A glutamate on one helix of the target, a macro domain-containing protein from Actinoplanes, was the most distinctive residue of this site: side chains from both CDR1 and CDR2 of a nanobody binder converged on it.

Target sequence: MPVDLVDIRAGDLFAQGFPALAHGVTCVGVMDHGFRVRWPAMYDRYRARCRAGMLRLGGLMSWKAPDGLIVYNLVVAQRAGTPPDLTALRSALAAALDDAERREIRSIGLPQFGDWDVVGPVVREVAAGSSVRIVVMRS

Starting nanobody: QLQLVESGGGLVQAGGSMRLSCAASGTVFLKLMGWHRQAPGKQRELVAKITRYQTLYDDSVKGRFTISRDNTKNTVYLQMNSLKVEDTAVYYCAAVVDSATGKLYWGQGTQVTVSS

Backbone model:
């Protein structure tokens, strides 16, 4: 088995049957369309927390969907259209992996995002501190 | 500052057993401890990891090797049973203090040689 637990696959993130998903969000209520439309209640809660100033760079909002899927909202940008803050990504992803371990989750699906030559090494470094496998979906 | 010291390696016949130990200096809680190995001419590979909540094994050792830890002593163990010649390698203890960086700290390595 390779040193890191990060695998990259092609395909639809939402069609893989992962027990958990993770993705980046902003501090200001901007979330990717695919996540927003699938879980409107998650999106509403996320927006409310943003308006209340409760989500900061490096923060994590976890959500349990009705079917048991866990969605990790990683607060990695102050606003839409900016590159992920790498320090924020490290903290948020580490928190998500720790929560996944506590829940006995063995894998997390993650969309490939940002400049992967920059983001990918950070994801691999954080994953090294966990027993949870990260499957990165490129489309 | 963090130092990892392995012990327990040596020569063993195929089918035999061996227990490796790795003690970490200091009293800081380690997020993850683990064992890697490097056979001659090959890249270092993961053998097993242990966190507060989970263990993970490489498929080649599952069922034969058992990782455990004693958090009061900051020590990780690897019990190796049913050893095979292909298990011959230098075994390295690894630890992670801060999961956000994922920086691995390494021991010096201990040689395990399995003879036929």
């Amino acid at each position: 088995m390779p040193v890191d637990l990060v695998d990259i696959r092609a395909g639809d993130l939402f069609a893989q049957g992962f027990p958990a998903l993770a993705h980046g969000v902003t501090c200001v209520g901007v979330m990717d369309h695919g996540f927003r439309v699938r879980w409107p209640a998650m999106y509403d809660r996320y927006r409310a927390r943003c308006r209340a100033g409760m989500l900061r760079l490096g923060g994590l909002m976890s959500w349990k969907a009705p079917d048991g899927l866990i969605v990790y909202n990683l607060v990695v940008a102050q606003r839409a259209g900016t590159p992920p803050d790498l320090t924020a990504l490290r903290s948020a992803l580490a928190a998500a992996l720790d929560d996944a371990e506590r829940r006995e989750i063995r894998s997390i699906g993650l969309p490939q995002f940002g400049d992967w030559d920059v983001v990918g090494p950070v994801v691999r470094e954080v994953a090294a501190g966990s027993s949870v496998r990260i499957v990165v979906m490129r489309s | 500052q963090l130092q990892l010291v392995e012990s327990g390696g040596g020569l063993v016949q195929a089918g035999g057993s061996m227990r490796l130990s790795c003690a970490a200096s200091g009293t800081v809680f380690l997020k993850l401890m683990g064992w890697h190995r490097q056979a001659p001419g090959k890249q270092r590979e993961l053998v097993a990891k242990i966190t507060r909540y989970q263990t993970l094994y490489d498929d080649s050792v599952k069922g034969r090797f058992t990782i455990s830890r004693d958090n009061t002593k900051n020590t990780v163990y690897l019990q190796m049973n049913s050893l095979k010649v292909e298990d011959t390698a230098v075994y390295y203890c690894a630890a992670v203090v801060d999961s956000a960086t994922g920086k691995l700290y390494w021991g010096q390595g201990t040689q395990v040689t399995v003879s036929s």

That glutamate was target E101, with numbering sequential along each chain rather than by an antibody scheme. Each design made one replacement in the current lead, initially the starting nanobody. All structures were predicted, and every verdict on binding was computed from them rather than measured.

## Design 1: position 54

Replacing Q with K at position 54 in CDR2 gave a large predicted loss. The glutamine had rested against target E101 and R106 and hydrogen-bonded to target S131 and the I105 backbone. The variant could not be placed reliably, perhaps because lysine cannot both donate and accept hydrogen bonds as an amide does.

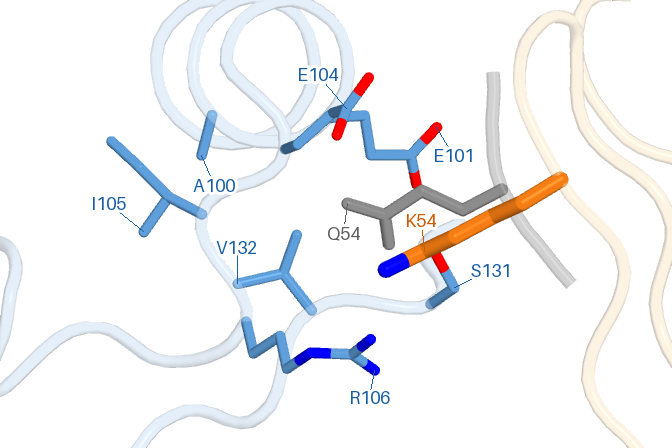
Q to K at position 54, with the old side chain gray, the new one orange and target residues, including E101, I105, R106 and S131, blue. These views use one predicted model apiece and draw its polar contacts as dashes; some don't hold up in repeat predictions, and the text doesn't count them.

## Design 2: position 51

With T to K at position 51 in CDR2, the nanobody was predicted to bind far more weakly. Threonine had touched and hydrogen-bonded to target E101, whereas lysine yielded no dependable complex. Its charge suited a glutamate, but it was probably too long for a partner so close.

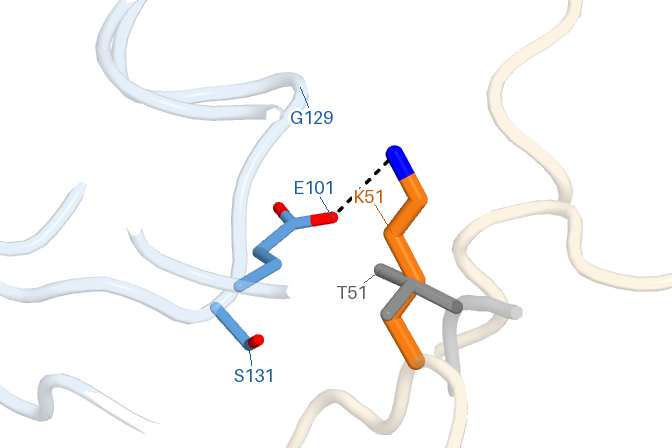
T to K at position 51, with target E101, G129 and S131.

## Design 3: position 53

Y to R at position 53 in CDR2 made a much poorer predicted binder. The tyrosine had lain against target E101 and R102. With arginine the binding mode became uncertain, plausibly because a flat aromatic surface gave way to a positive charge beside target R102.

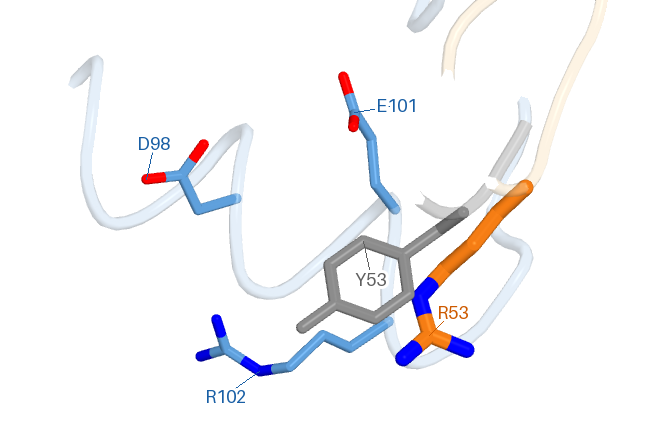
Y to R at position 53, with target D98, E101 and R102.

## Design 4: position 100

The modelled interface deteriorated with A to D at position 100 in CDR3. Alanine had nestled against target R90 and hydrogen-bonded to it through the binder backbone. Aspartate might in principle have paired with that arginine, but no reliable arrangement emerged.

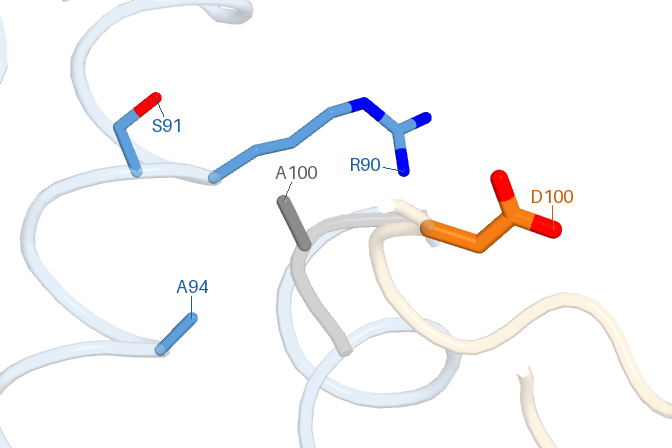
A to D at position 100, laid onto the earlier design's pose, with target R90, S91 and A94.

## Design 5: position 101

T to Q at position 101 in CDR3 brought a large predicted loss. The threonine had only grazed target R90 and E125, so its contacts did not explain why the variant lacked a convincing placement. The short, branched side chain may have helped shape the loop.

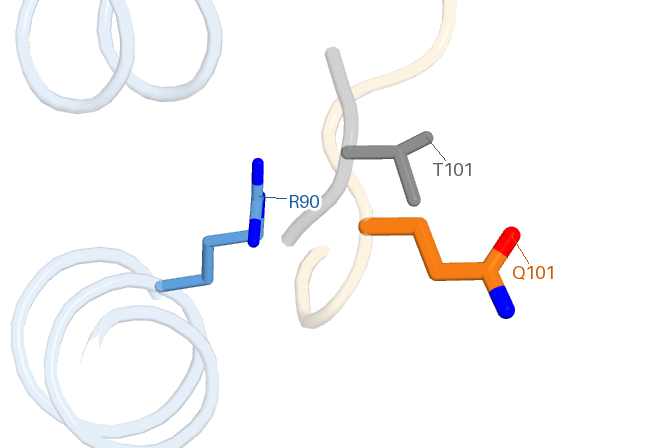
T to Q at position 101, with target R90.

## Design 6: position 30

L to I at position 30 in CDR1 brought a predicted gain, and this design became the current lead. Neither residue kept steady contact with the target. In CDR3, however, binder S99 now met target G129, and the backbone of binder T101 hydrogen-bonded to target R90, suggesting an indirect effect on how the loops sat.

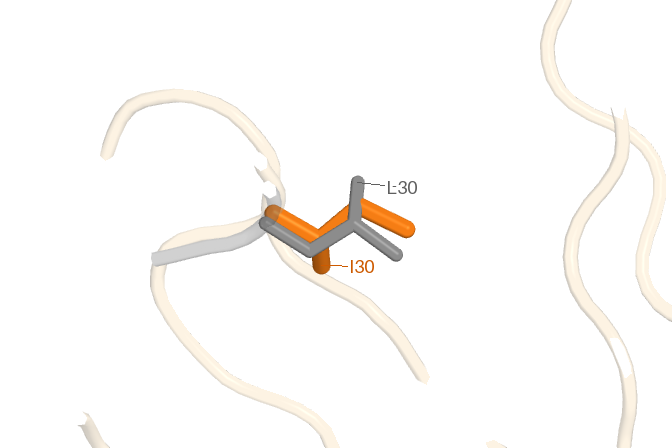
L to I at position 30, with no target residue close enough to draw.

## Design 7: position 31

After K to H at position 31 in CDR1, the modelled interface deteriorated sharply. Lysine had formed a salt bridge with target E101 and a hydrogen bond to the target G129 backbone. Histidine, shorter and mostly neutral, probably could not reproduce these, and the docking became doubtful.

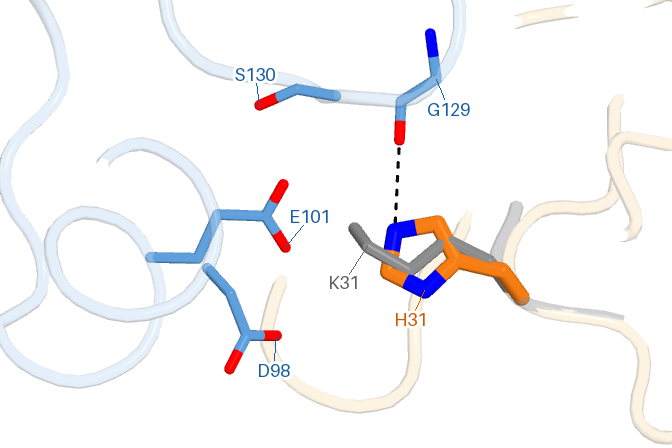
K to H at position 31, with target D98, E101, G129 and S130.

## Design 8: position 99

S to R at position 99 in CDR3 made a better predicted binder and was carried forward. Serine had touched only target G129. Arginine lay along target A94, L97, G129 and S130, formed salt bridges with D98 and E101, and hydrogen-bonded to the G129 backbone. Its long stem and charged tip appeared well matched to a nonpolar patch bordered by acids.

Binder K31 meanwhile gave up its bonds to target E101 and G129 and paired with target D98, so the replacement also reorganized a neighboring loop's contacts.

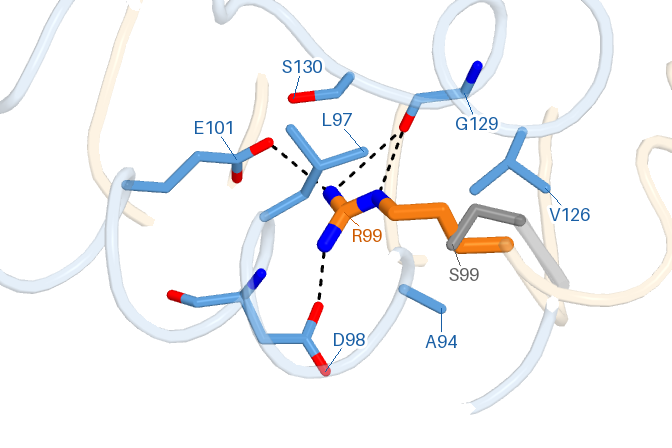
S to R at position 99, with target A94, L97, D98, E101, G129 and S130.

## Design 9: position 102

The design with G to R at position 102 in CDR3 was predicted to bind much more weakly. Glycine had sat at the fringe of target R90 and E125, and arginine left no trustworthy complex. It may have crowded the interface or disfavored a backbone bend open to glycine.

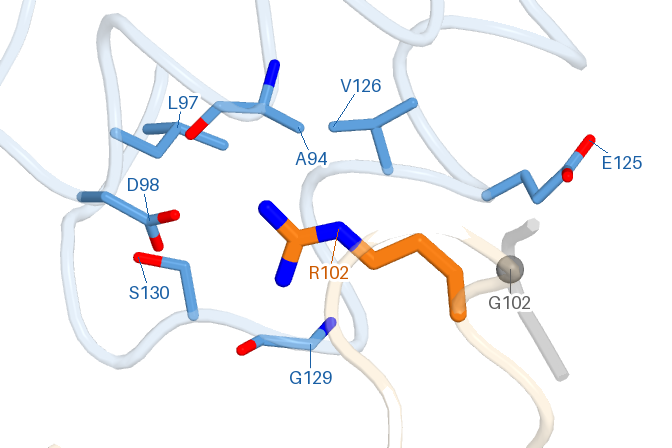
G to R at position 102, with target residues including A94, L97, D98 and E125.

## Design 10: position 55

T to W at position 55 in CDR2 produced a predicted loss. The binder backbone kept its hydrogen bond to target R106, but neighboring binder L56 lost contact with target S131. The large ring gained no contact in return.

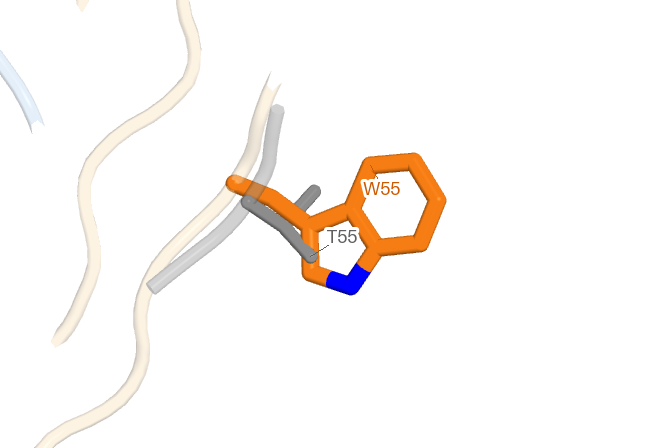
T to W at position 55, with no target residue near enough to show.

## Design 11: position 102

With G to Y at position 102, the modelled interface deteriorated severely. Glycine's marginal contacts with target R90 and E125 gave way to an unresolved binding mode. Since arginine and tyrosine differ chemically yet fared alike, bulk or lost backbone freedom seemed a likelier cause than charge.

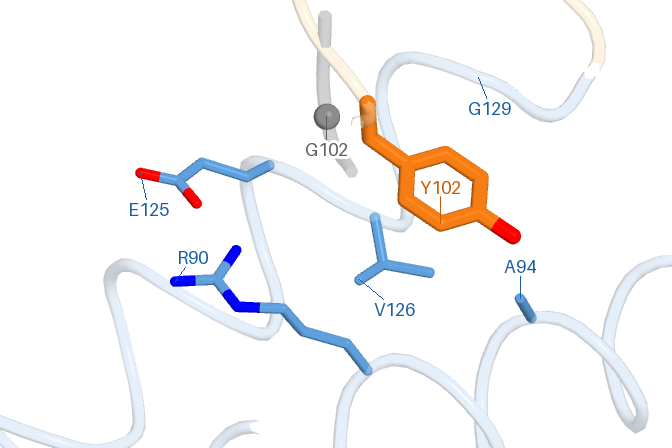
G to Y at position 102, with target R90, A94, E125, V126 and G129.

## Design 12: position 100

A to G at position 100 made a far poorer predicted binder. Glycine could in principle have kept alanine's backbone hydrogen bond to target R90, but the complex was no longer modelled with confidence. Together with the aspartate result, this suggested that a small methyl group supplied useful packing or steadied the loop.

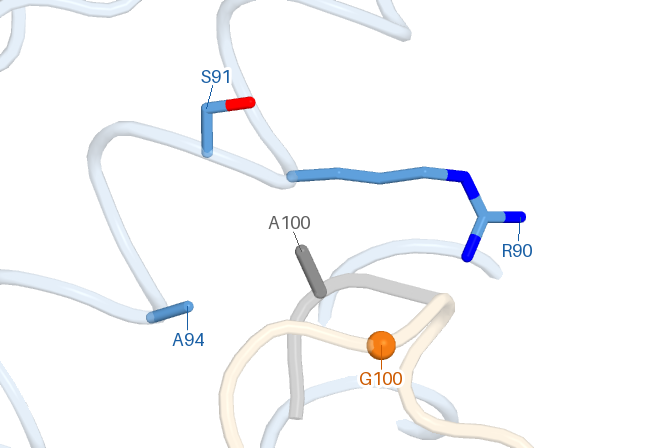
A to G at position 100, laid onto the earlier design's pose, with target R90, S91 and A94.

## Design 13: position 55

After T to H at position 55, the nanobody was predicted to bind more weakly. Its backbone hydrogen bond to target R106 survived, and the contacts did not explain the decline. Both histidine and tryptophan lack threonine's beta branching, which may have supported the local backbone shape.

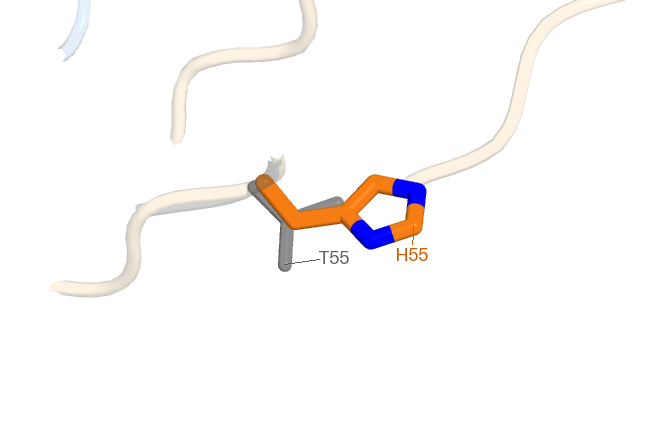
T to H at position 55, with no target residue within drawing range.

## Design 14: position 96

V to L at position 96 in CDR3 caused a large predicted loss. Valine had pressed against target G129, whose lack of a side chain allows a close approach to the helix. The leucine variant found no secure placement, possibly because its extra length held the surfaces apart.

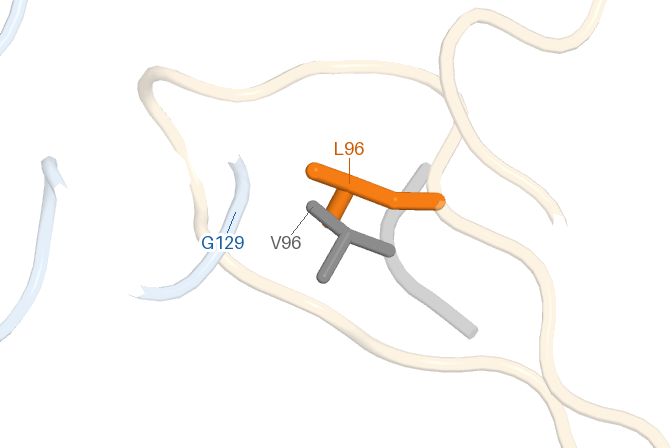
V to L at position 96, with target G129.

## Design 15: position 104

With L to I at position 104 in CDR3, the design was predicted to bind more tightly and became the current lead. Both side chains merely brushed target V3 and A128, so the contacts offered no explanation. Branching nearer the backbone may have steadied the base of the loop.

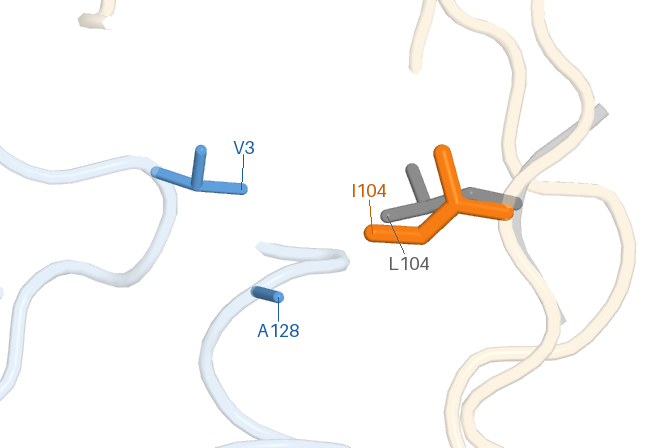
L to I at position 104, with target V3 and A128.

## Design 16: position 58

D to N at position 58 in CDR2 gave a poorer predicted binder. Aspartate had touched target M1, while asparagine made no lasting contact. Binder framework residue L46 also lost its packing and backbone hydrogen bond with M1, meeting target V3 instead. The negative charge may have helped hold the target's amino terminus in place.

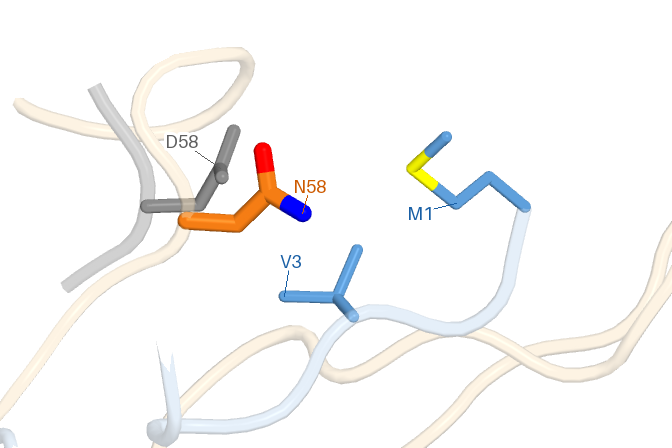
D to N at position 58, with target M1 and V3.

## What the predictions favored

The best design overall combined L to I at position 30, S to R at position 99 and L to I at position 104. It was a far better predicted binder than the start, with a confidently modelled interface.

Final nanobody: QLQLVESGGGLVQAGGSMRLSCAASGTVFIKLMGWHRQAPGKQRELVAKITRYQTLYDDSVKGRFTISRDNTKNTVYLQMNSLKVEDTAVYYCAAVVDRATGKIYWGQGTQVTVSS

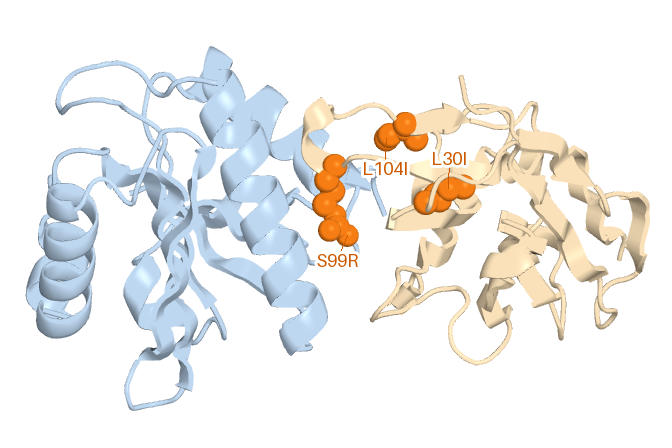
The final complex, with the target pale blue, the binder pale orange and side chains that differ from the start as orange spheres.

The predictions favored long, positive side chains at binder positions 31 and 99, facing the acidic patch of target D98 and E101. In CDR2 they favored a short hydroxyl at 51 and an aromatic ring at 53 against target E101, an amide at 54 reaching target I105 and S131, threonine at 55, and an acid at 58 near target M1. CDR3 otherwise did best with compact residues: valine at 96 against target G129, and alanine, threonine and glycine at 100 to 102 near target R90. Isoleucine was preferred at binder positions 30 and 104, apparently as indirect support.

The replacements to avoid, by these predictions, were positive charges at binder positions 51, 53 and 54, rings at 31 and 55, aspartate or glycine at 100, and added bulk at 96, 101 and 102.